# Recognition of a RidA family protein by a minibinder

The target was a RidA family protein from Dikarya.

Target sequence: MPEYTLTHDAPAPLPGIAVKAGGFLYTSGSVGMRPDGTMVSGTVQDRTRQVLANLRAVVEASGYTLGHTVKATCYLSDLERDFEAFNDVWKEVMPNPKPARTCIGVARLPAGGTDVEIELVLYKD

Starting binder sequence: DKEAQRLLDEIFEKNPGLSPEVRKSIVRLYNMVREQKGEEAGKEFLRFVIAFLKQRRAKLEREGRGNKYSEKEQKAIGIVIAVFAQSLLFN

This is the structural model for those sequences.
Amino acid sequence: MPEYTLTHDAPAPLPGIAVKAGGFLYTSGSVGMRPDGTMVSGTVQDRTRQVLANLRAVVEASGYTLGHTVKATCYLSDLERDFEAFNDVWKEVMPNPKPARTCIGVARLPAGGTDVEIELVLYKD
Amino acid sequence: DKEAQRLLDEIFEKNPGLSPEVRKSIVRLYNMVREQKGEEAGKEFLRFVIAFLKQRRAKLEREGRGNKYSEKEQKAIGIVIAVFAQSLLFN
């Protein structure tokens, strides 16, 4: 059984949002929701910064850092419009070496049709 | 719901170091989950918060820090709790 339903000892996986298996950590997809439950308004850059801040907090609570990322999958609801702006934030925030990355356009994202969502796979020994 | 109120009371009694902002977020997120996904989902959210904050308190204890979270830690706690609420709302 994956460890996503197990105990509350630190550093435990976070059920439903970070699943640990064999040195790998798998995150749920994250959107630009602030801690109070509201979506960040403004630019796709602002939402991307919040998405990455959210992912950073989740992976660190699980005992990882963004630097452990081995694969990222990024979803944009308007790839043509937003790819350059998204990439600017990605380059700013994600540490080197950069992970393997897929970034694709999708018809729609959940959470009221947000425009960016990211999921990560991380590894450490 | 009496069980939900008991869980909320436990959270705030056992975690005096939470900032006012994090406390407000917990209540707001609980209400959002309850309203959109029902009372059992709301209680699932509160149980996650209890378990997560127990982990955070254990860390403070190991570090000899009493019950004081830094501003950065308050933000991270708020974010993780919100990401769990997101998972209940959108899965």

All structures and outcomes described here were predicted rather than measured, and real binding may differ.

## 1. Positions 25, 84 and 86

The first variant changed the binder's S to F at position 25 in helix 2, with F to W at position 84 and Q to N at position 86 in helix 4. S25 had grazed target P35 and D36, and F84 had rested on target I17. Q86 had hydrogen-bonded to the target's G29 backbone and touched its V31 and M33.

Together these substitutions were expected to hurt greatly, and the starting design remained the incumbent, the best so far. No reliable binding arrangement emerged. The shorter N86 may have fallen short of the backbone, though either larger ring could also have interfered.

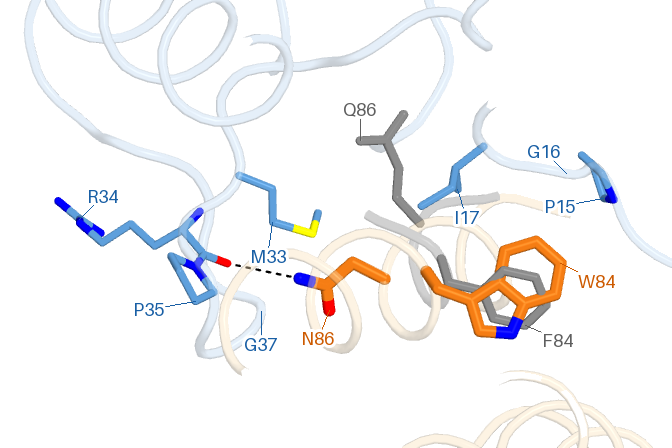
Q to N at position 86 and F to W at position 84, with old side chains gray, new ones orange, and target residues including I17 and M33 blue. The close-ups each come from a single predicted structure, whose polar contacts are dashed; the discussion ignores those that don't recur across predictions.

## 2. Positions 55 and 76

Q to K at position 55, in helix 3, accompanied A to T at position 76, in helix 4. Q55 had lightly touched target A12 and A61, and A76 target A57.

Predicted affinity hardly moved, and neither was kept. K55 formed a hydrogen bond to the target's P13 backbone and T76 still grazed its A57, while binder I79 lost target P35. Gain and loss may have cancelled.

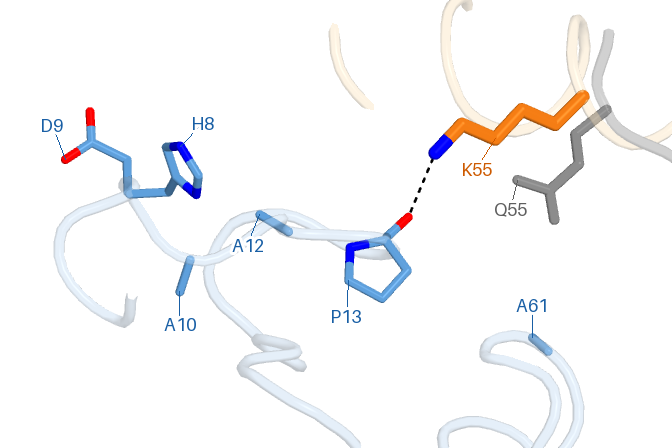
Q to K at position 55, near target A12, P13 and A61.

## 3. Position 82

A to L at position 82 enlarged a helix 4 residue that lay against target P35.

This was expected to reduce affinity and was discarded. L82 spanned target M33, R34 and P35, and binder R28 gained a salt bridge to target D36. However, binder F48 and V83 lost target P15 and N54, respectively, suggesting that the bulk shifted the fit in this background.

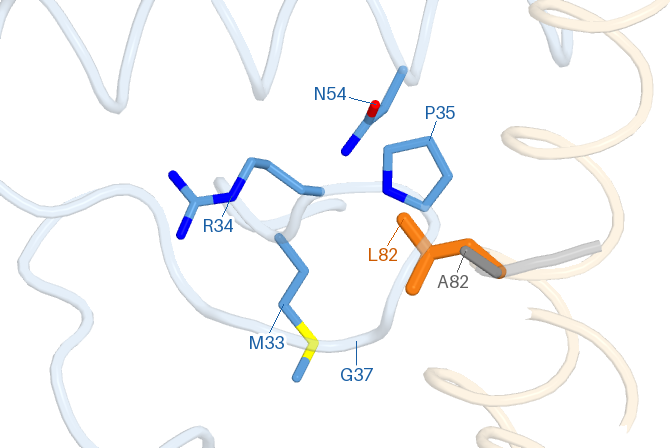
A to L at position 82, beside target M33, R34 and P35.

## 4. Position 79

In helix 4, I to K at position 79 replaced a branched hydrocarbon that had contacted target P35, N54 and A57.

The substitution was expected to help, and the variant became the incumbent. K79 lay along target A53, N54 and A57. Binder S25, F48 and Q86 gained target P35, I17 and S30, respectively, while binder A82 loosened from target P35 and Q86 from target M33. Lysine may suit this partly polar target helix because its long stem can lie on the surface while its charge stays in water.

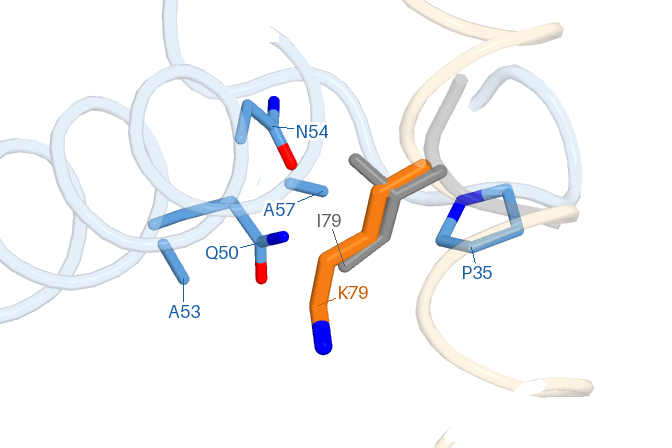
I to K at position 79, with target A53, N54 and A57.

## 5. Position 32

M to L at position 32 altered the helix 2 residue covering target G37.

No appreciable effect was expected, so methionine stayed. L32 covered the same glycine, and binder L89 gained target M33 as binder F48 lost target I17. Either aliphatic side chain apparently suited this spot.

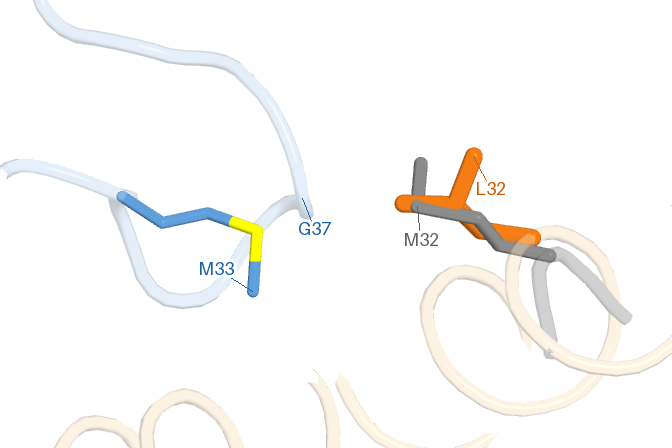
M to L at position 32, near target M33 and G37.

## 6. Positions 25 and 82

This variant paired S to N at position 25 with A to L at position 82. In the incumbent, S25 touched target P35 and hydrogen-bonded to its backbone, while A82 only skimmed target M33, R34 and P35.

The pair was expected to enhance affinity, and both were carried forward. N25 gave up the hydrogen bond but lay against target P35 and D36, and L82 settled onto target M33 through P35. Binder F48, F52 and V83 lost contact with target I17, A61 and N54, respectively. Fuller coverage of the target loop may have compensated, but since leucine alone had fared poorly, the benefit could have depended on N25 or the K79 background.

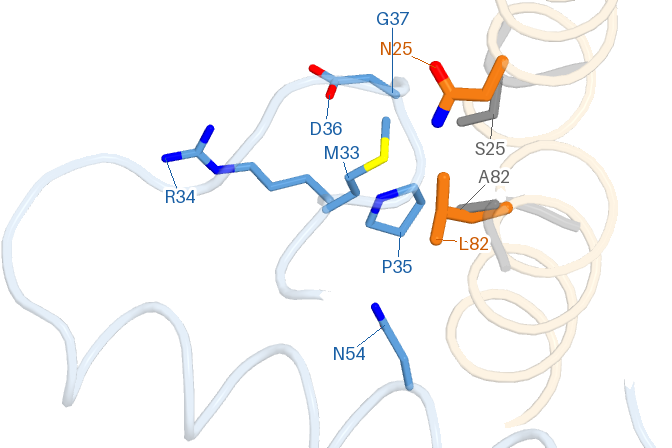
A to L at position 82 and S to N at position 25, around target M33 through G37.

## 7. Position 52

F to R at position 52 replaced a helix 3 ring then in marginal contact with target A61.

A large reduction in affinity was expected, and phenylalanine was retained. R52 made the same faint contact, while binder V80 lost target V58. These small changes explained little; a charge may have disturbed hydrophobic packing between the binder's helices.

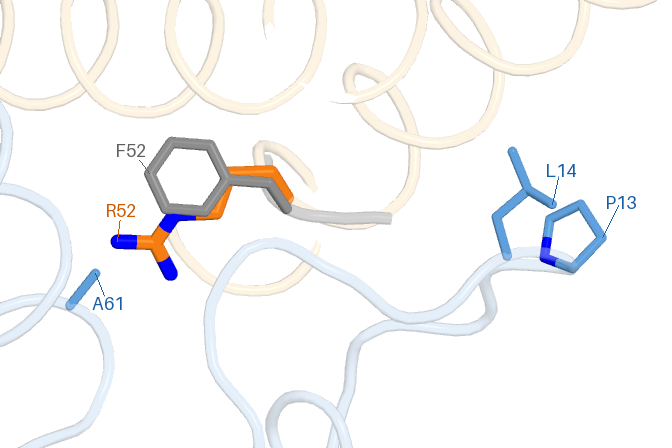
F to R at position 52, near target P13, L14 and A61.

## 8. Position 72

K to E at position 72 reversed a helix 4 charge that had no lasting contact with the target.

The reversal was expected neither to help nor to hurt and was not adopted. E72 also stayed clear of the target, probably explaining the indifference.

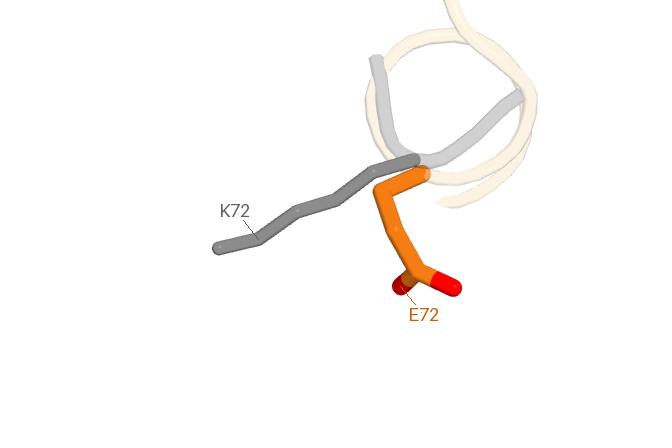
K to E at position 72, with no target residue close enough to draw.

## 9. Position 32

M to H at position 32 exchanged the flexible chain over target G37 for a polar ring.

It was expected to hurt, and the incumbent stood. H32 made no persistent target contact, and binder Q86 lost target S30. Histidine presumably fitted the exposed glycine backbone less well than methionine or leucine.

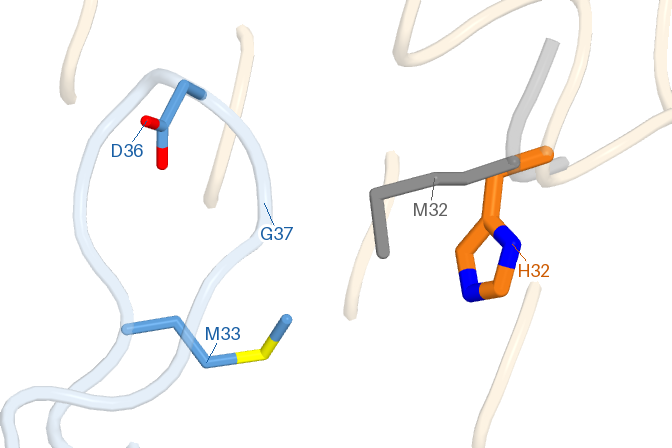
M to H at position 32, with target M33, D36 and G37.

## 10. Positions 56, 79 and 82

R to Q at position 56, in helix 3, joined K to P at position 79 and L to I at position 82. R56 had brushed target A61, K79 had lain along target A53, N54 and A57, and L82 had covered target M33 through P35.

The set was expected to reduce affinity sharply and was dropped. Q56 left the target, P79 touched target P35, N54 and A57, and I82 kept leucine's partners. Despite some added contacts elsewhere, binder Q86 lost its hydrogen bond to target G29. Proline, lacking a backbone NH, plausibly distorted helix 4, though its effect was not isolated.

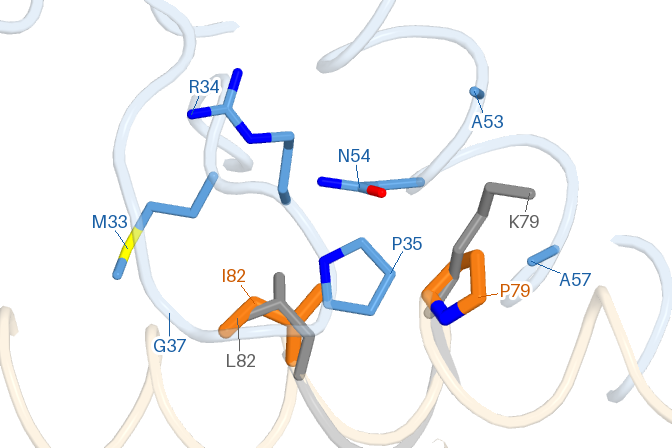
L to I at position 82 and K to P at position 79, near target M33, P35, N54 and A57.

## 11. Positions 83 and 90

Helix 4 received V to A at position 83 and F to Y at position 90. V83 had contacted target I17 and V58, and F90 target P110 and A111.

Affinity was expected to stay about level, and neither was kept. A83 retained only target I17, and binder V80 also lost target V58. Y90 preserved the ring's contacts, suggesting room for a hydroxyl.

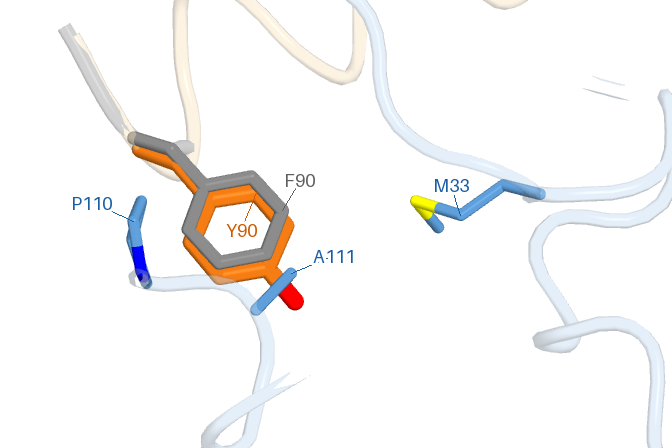
F to Y at position 90, beside target M33, P110 and A111.

## 12. Positions 29, 79 and 82

L to I at position 29, in helix 2, came with K to N at position 79 and L to Y at position 82. L29 had skimmed target P35 through G37. K79 had met target A53, N54 and A57, and L82 target M33 through P35.

This combination was expected to hurt severely and went no further. The binder could not be placed with confidence. Tyrosine may have crowded the target loop, or asparagine and isoleucine may have weakened their helices.

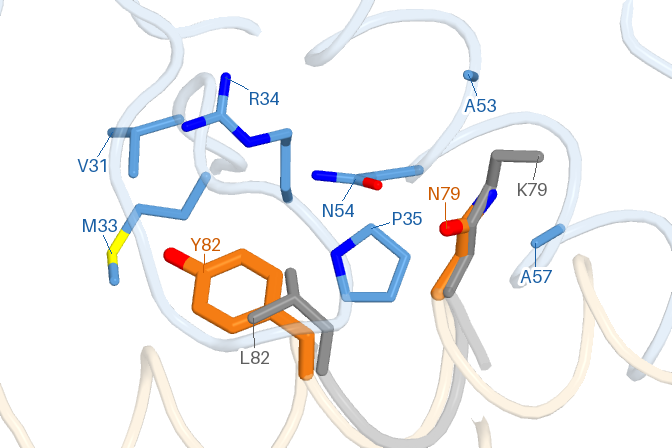
L to Y at position 82 and K to N at position 79, with target M33, P35 and N54.

## 13. Positions 75, 76 and 84

Helix 4 took K to E at position 75, A to L at position 76 and F to Y at position 84. K75 had lacked a stable target partner, A76 had grazed target A57, and F84 had rested on target P15 and I17.

Expected to enhance affinity, this variant became the incumbent. E75 remained free, L76 reached target A57 and A61, and Y84 kept only target I17. Binder F52 regained target A61, and binder V83 replaced K79 against target N54. Leucine's reach over the small alanines was a plausible cause, but no single substitution could be credited.

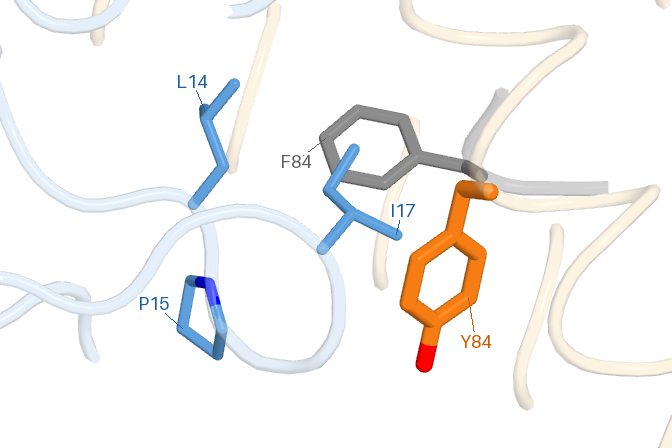
F to Y at position 84, near target L14, P15 and I17.

## 14. Positions 80 and 91

V to Y at position 80, in helix 4, was combined with N to H at position 91, at the binder's tail. V80 had sat against target A57 and V58, while N91 just reached target S28.

A steep loss of affinity was expected, and both were rejected. Y80 shifted onto target I17, V58 and A61, and H91 had no stable partner. Binder F48 gained target I17, but binder F52 lost target A61. The ring may have been too large for valine's space.

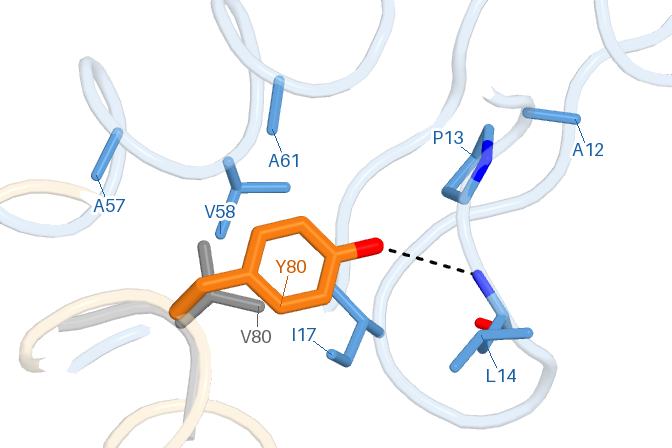
V to Y at position 80, among target I17, A57, V58 and A61.

## 15. Position 62

R to K at position 62 conserved the charge of a helix 3 residue without sustained target contact.

Little difference was expected, and arginine stayed. K62 likewise found no partner. Binder L76 slipped from target A61, apparently at little cost.

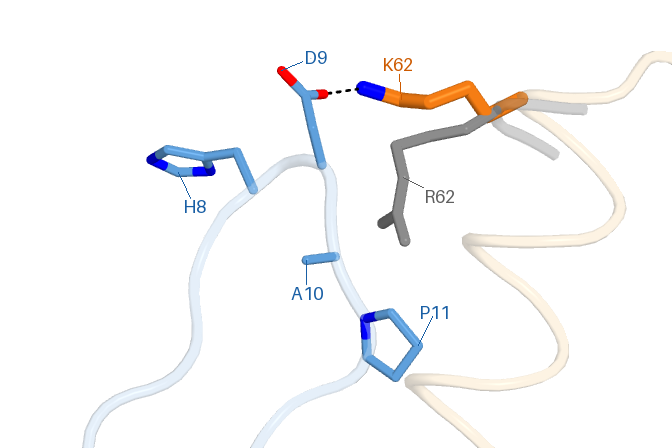
R to K at position 62, with target H8 through P11.

## 16. Position 62

R to G at position 62 removed the same unengaged side chain entirely.

Predicted affinity was essentially unchanged, and the incumbent stood. G62 stayed off the target, while binder K79 regained target N54. The side chain seemed to contribute little to recognition.

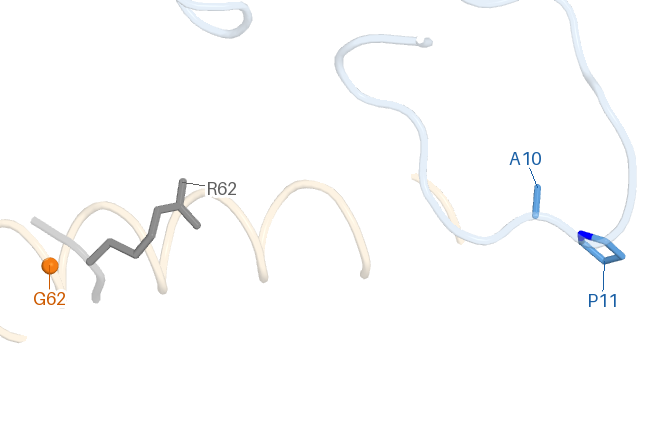
R to G at position 62, with target A10 and P11.

## 17. Position 55

Q to F at position 55 placed a ring where glutamine had brushed target L6, P13 and L14.

The substitution was expected to be neutral and was not retained. F55 lay against target P11, A12 and P13, and binder K79 regained target N54. Extra contact with this probably peripheral stretch seemed to offer little.

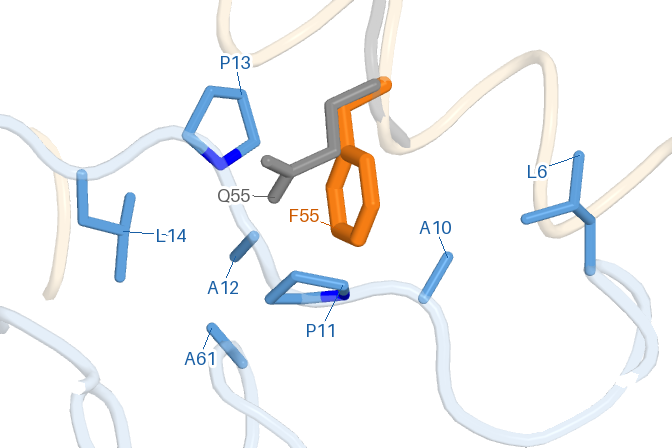
Q to F at position 55, beside target P11, A12 and P13.

## 18. Positions 32, 76 and 78

This variant combined M to N at position 32, L to W at position 76 and G to Y at position 78. M32 had covered target G37, and L76 target A57 and A61. G78, in helix 4, had scarcely reached target P35.

These were expected to hurt greatly, and none was kept. No dependable complex was predicted, leaving the cause uncertain. The large rings may have obstructed helix 4, while asparagine removed a hydrophobic surface.

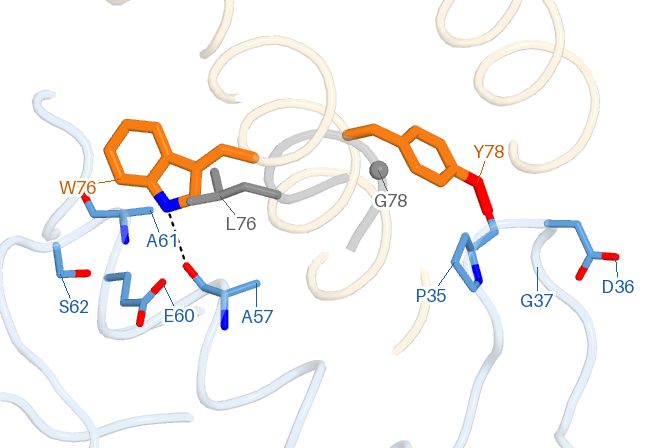
L to W at position 76 and G to Y at position 78, near target P35, A57 and A61.

## 19. Position 82

L to A at position 82 restored the original residue where leucine had covered target M33, R34 and P35.

The reversal was expected to leave affinity much the same, so leucine remained. A82 touched only target P35. Leucine's broader contact thus appeared dispensable here, hinting that N25 had mattered in variant 6.

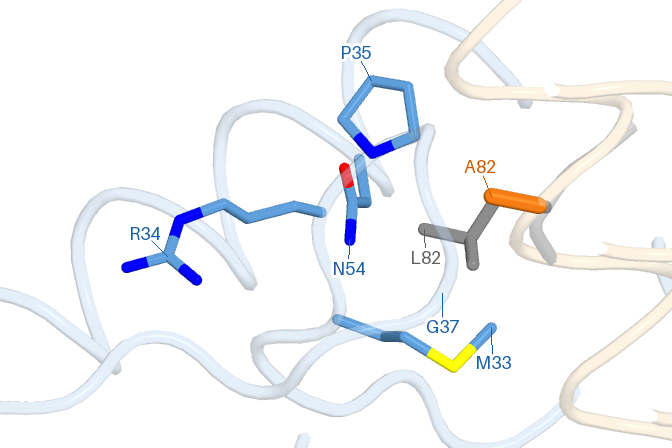
L to A at position 82, beside target M33, R34 and P35.

## What the predictions favored

The best design was variant 13, with a confidently predicted interface and far better expected binding than the start. It carried N25, E75, L76, K79, L82 and Y84.

Final binder sequence: DKEAQRLLDEIFEKNPGLSPEVRKNIVRLYNMVREQKGEEAGKEFLRFVIAFLKQRRAKLEREGRGNKYSEKEQELIGKVILVYAQSLLFN

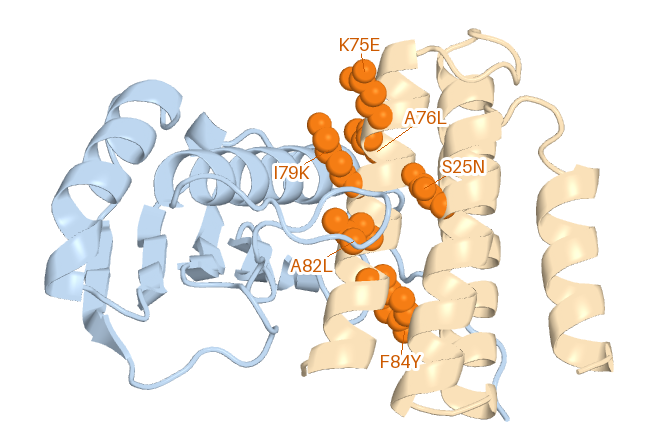
The final complex, with the target pale blue, the binder pale orange and side chains that differ from the start as orange spheres.

Binder helix 4 carried most of the interface. Along the target helix from A53 to A61, the predictions favored lysine at position 79, the only substitution expected to help on its own, and modest aliphatic side chains at 76, 80 and 83. Aromatic residues at 84 and 90, either F or Y, met target I17 and the target's P110–A111 loop, respectively. Binder Q86 supplied hydrogen bonds to the target backbone at G29 and V31.

Around the target loop from M33 to G37, the favored binder had asparagine at 25, arginine at 28 bonding to the target's D36 backbone, methionine or leucine at 32, and alanine or, depending on background, leucine at 82. Binder F52 covered target L14 and A61, whereas binder positions 55, 62 and 72 tolerated the changes tried.

The predictions argued directly against arginine at 52 and histidine at 32. Less certainly, because the substitutions came in groups, they disfavored proline within helix 4, a shorter side chain at 86, and large rings at 76, 78, 80 or 82.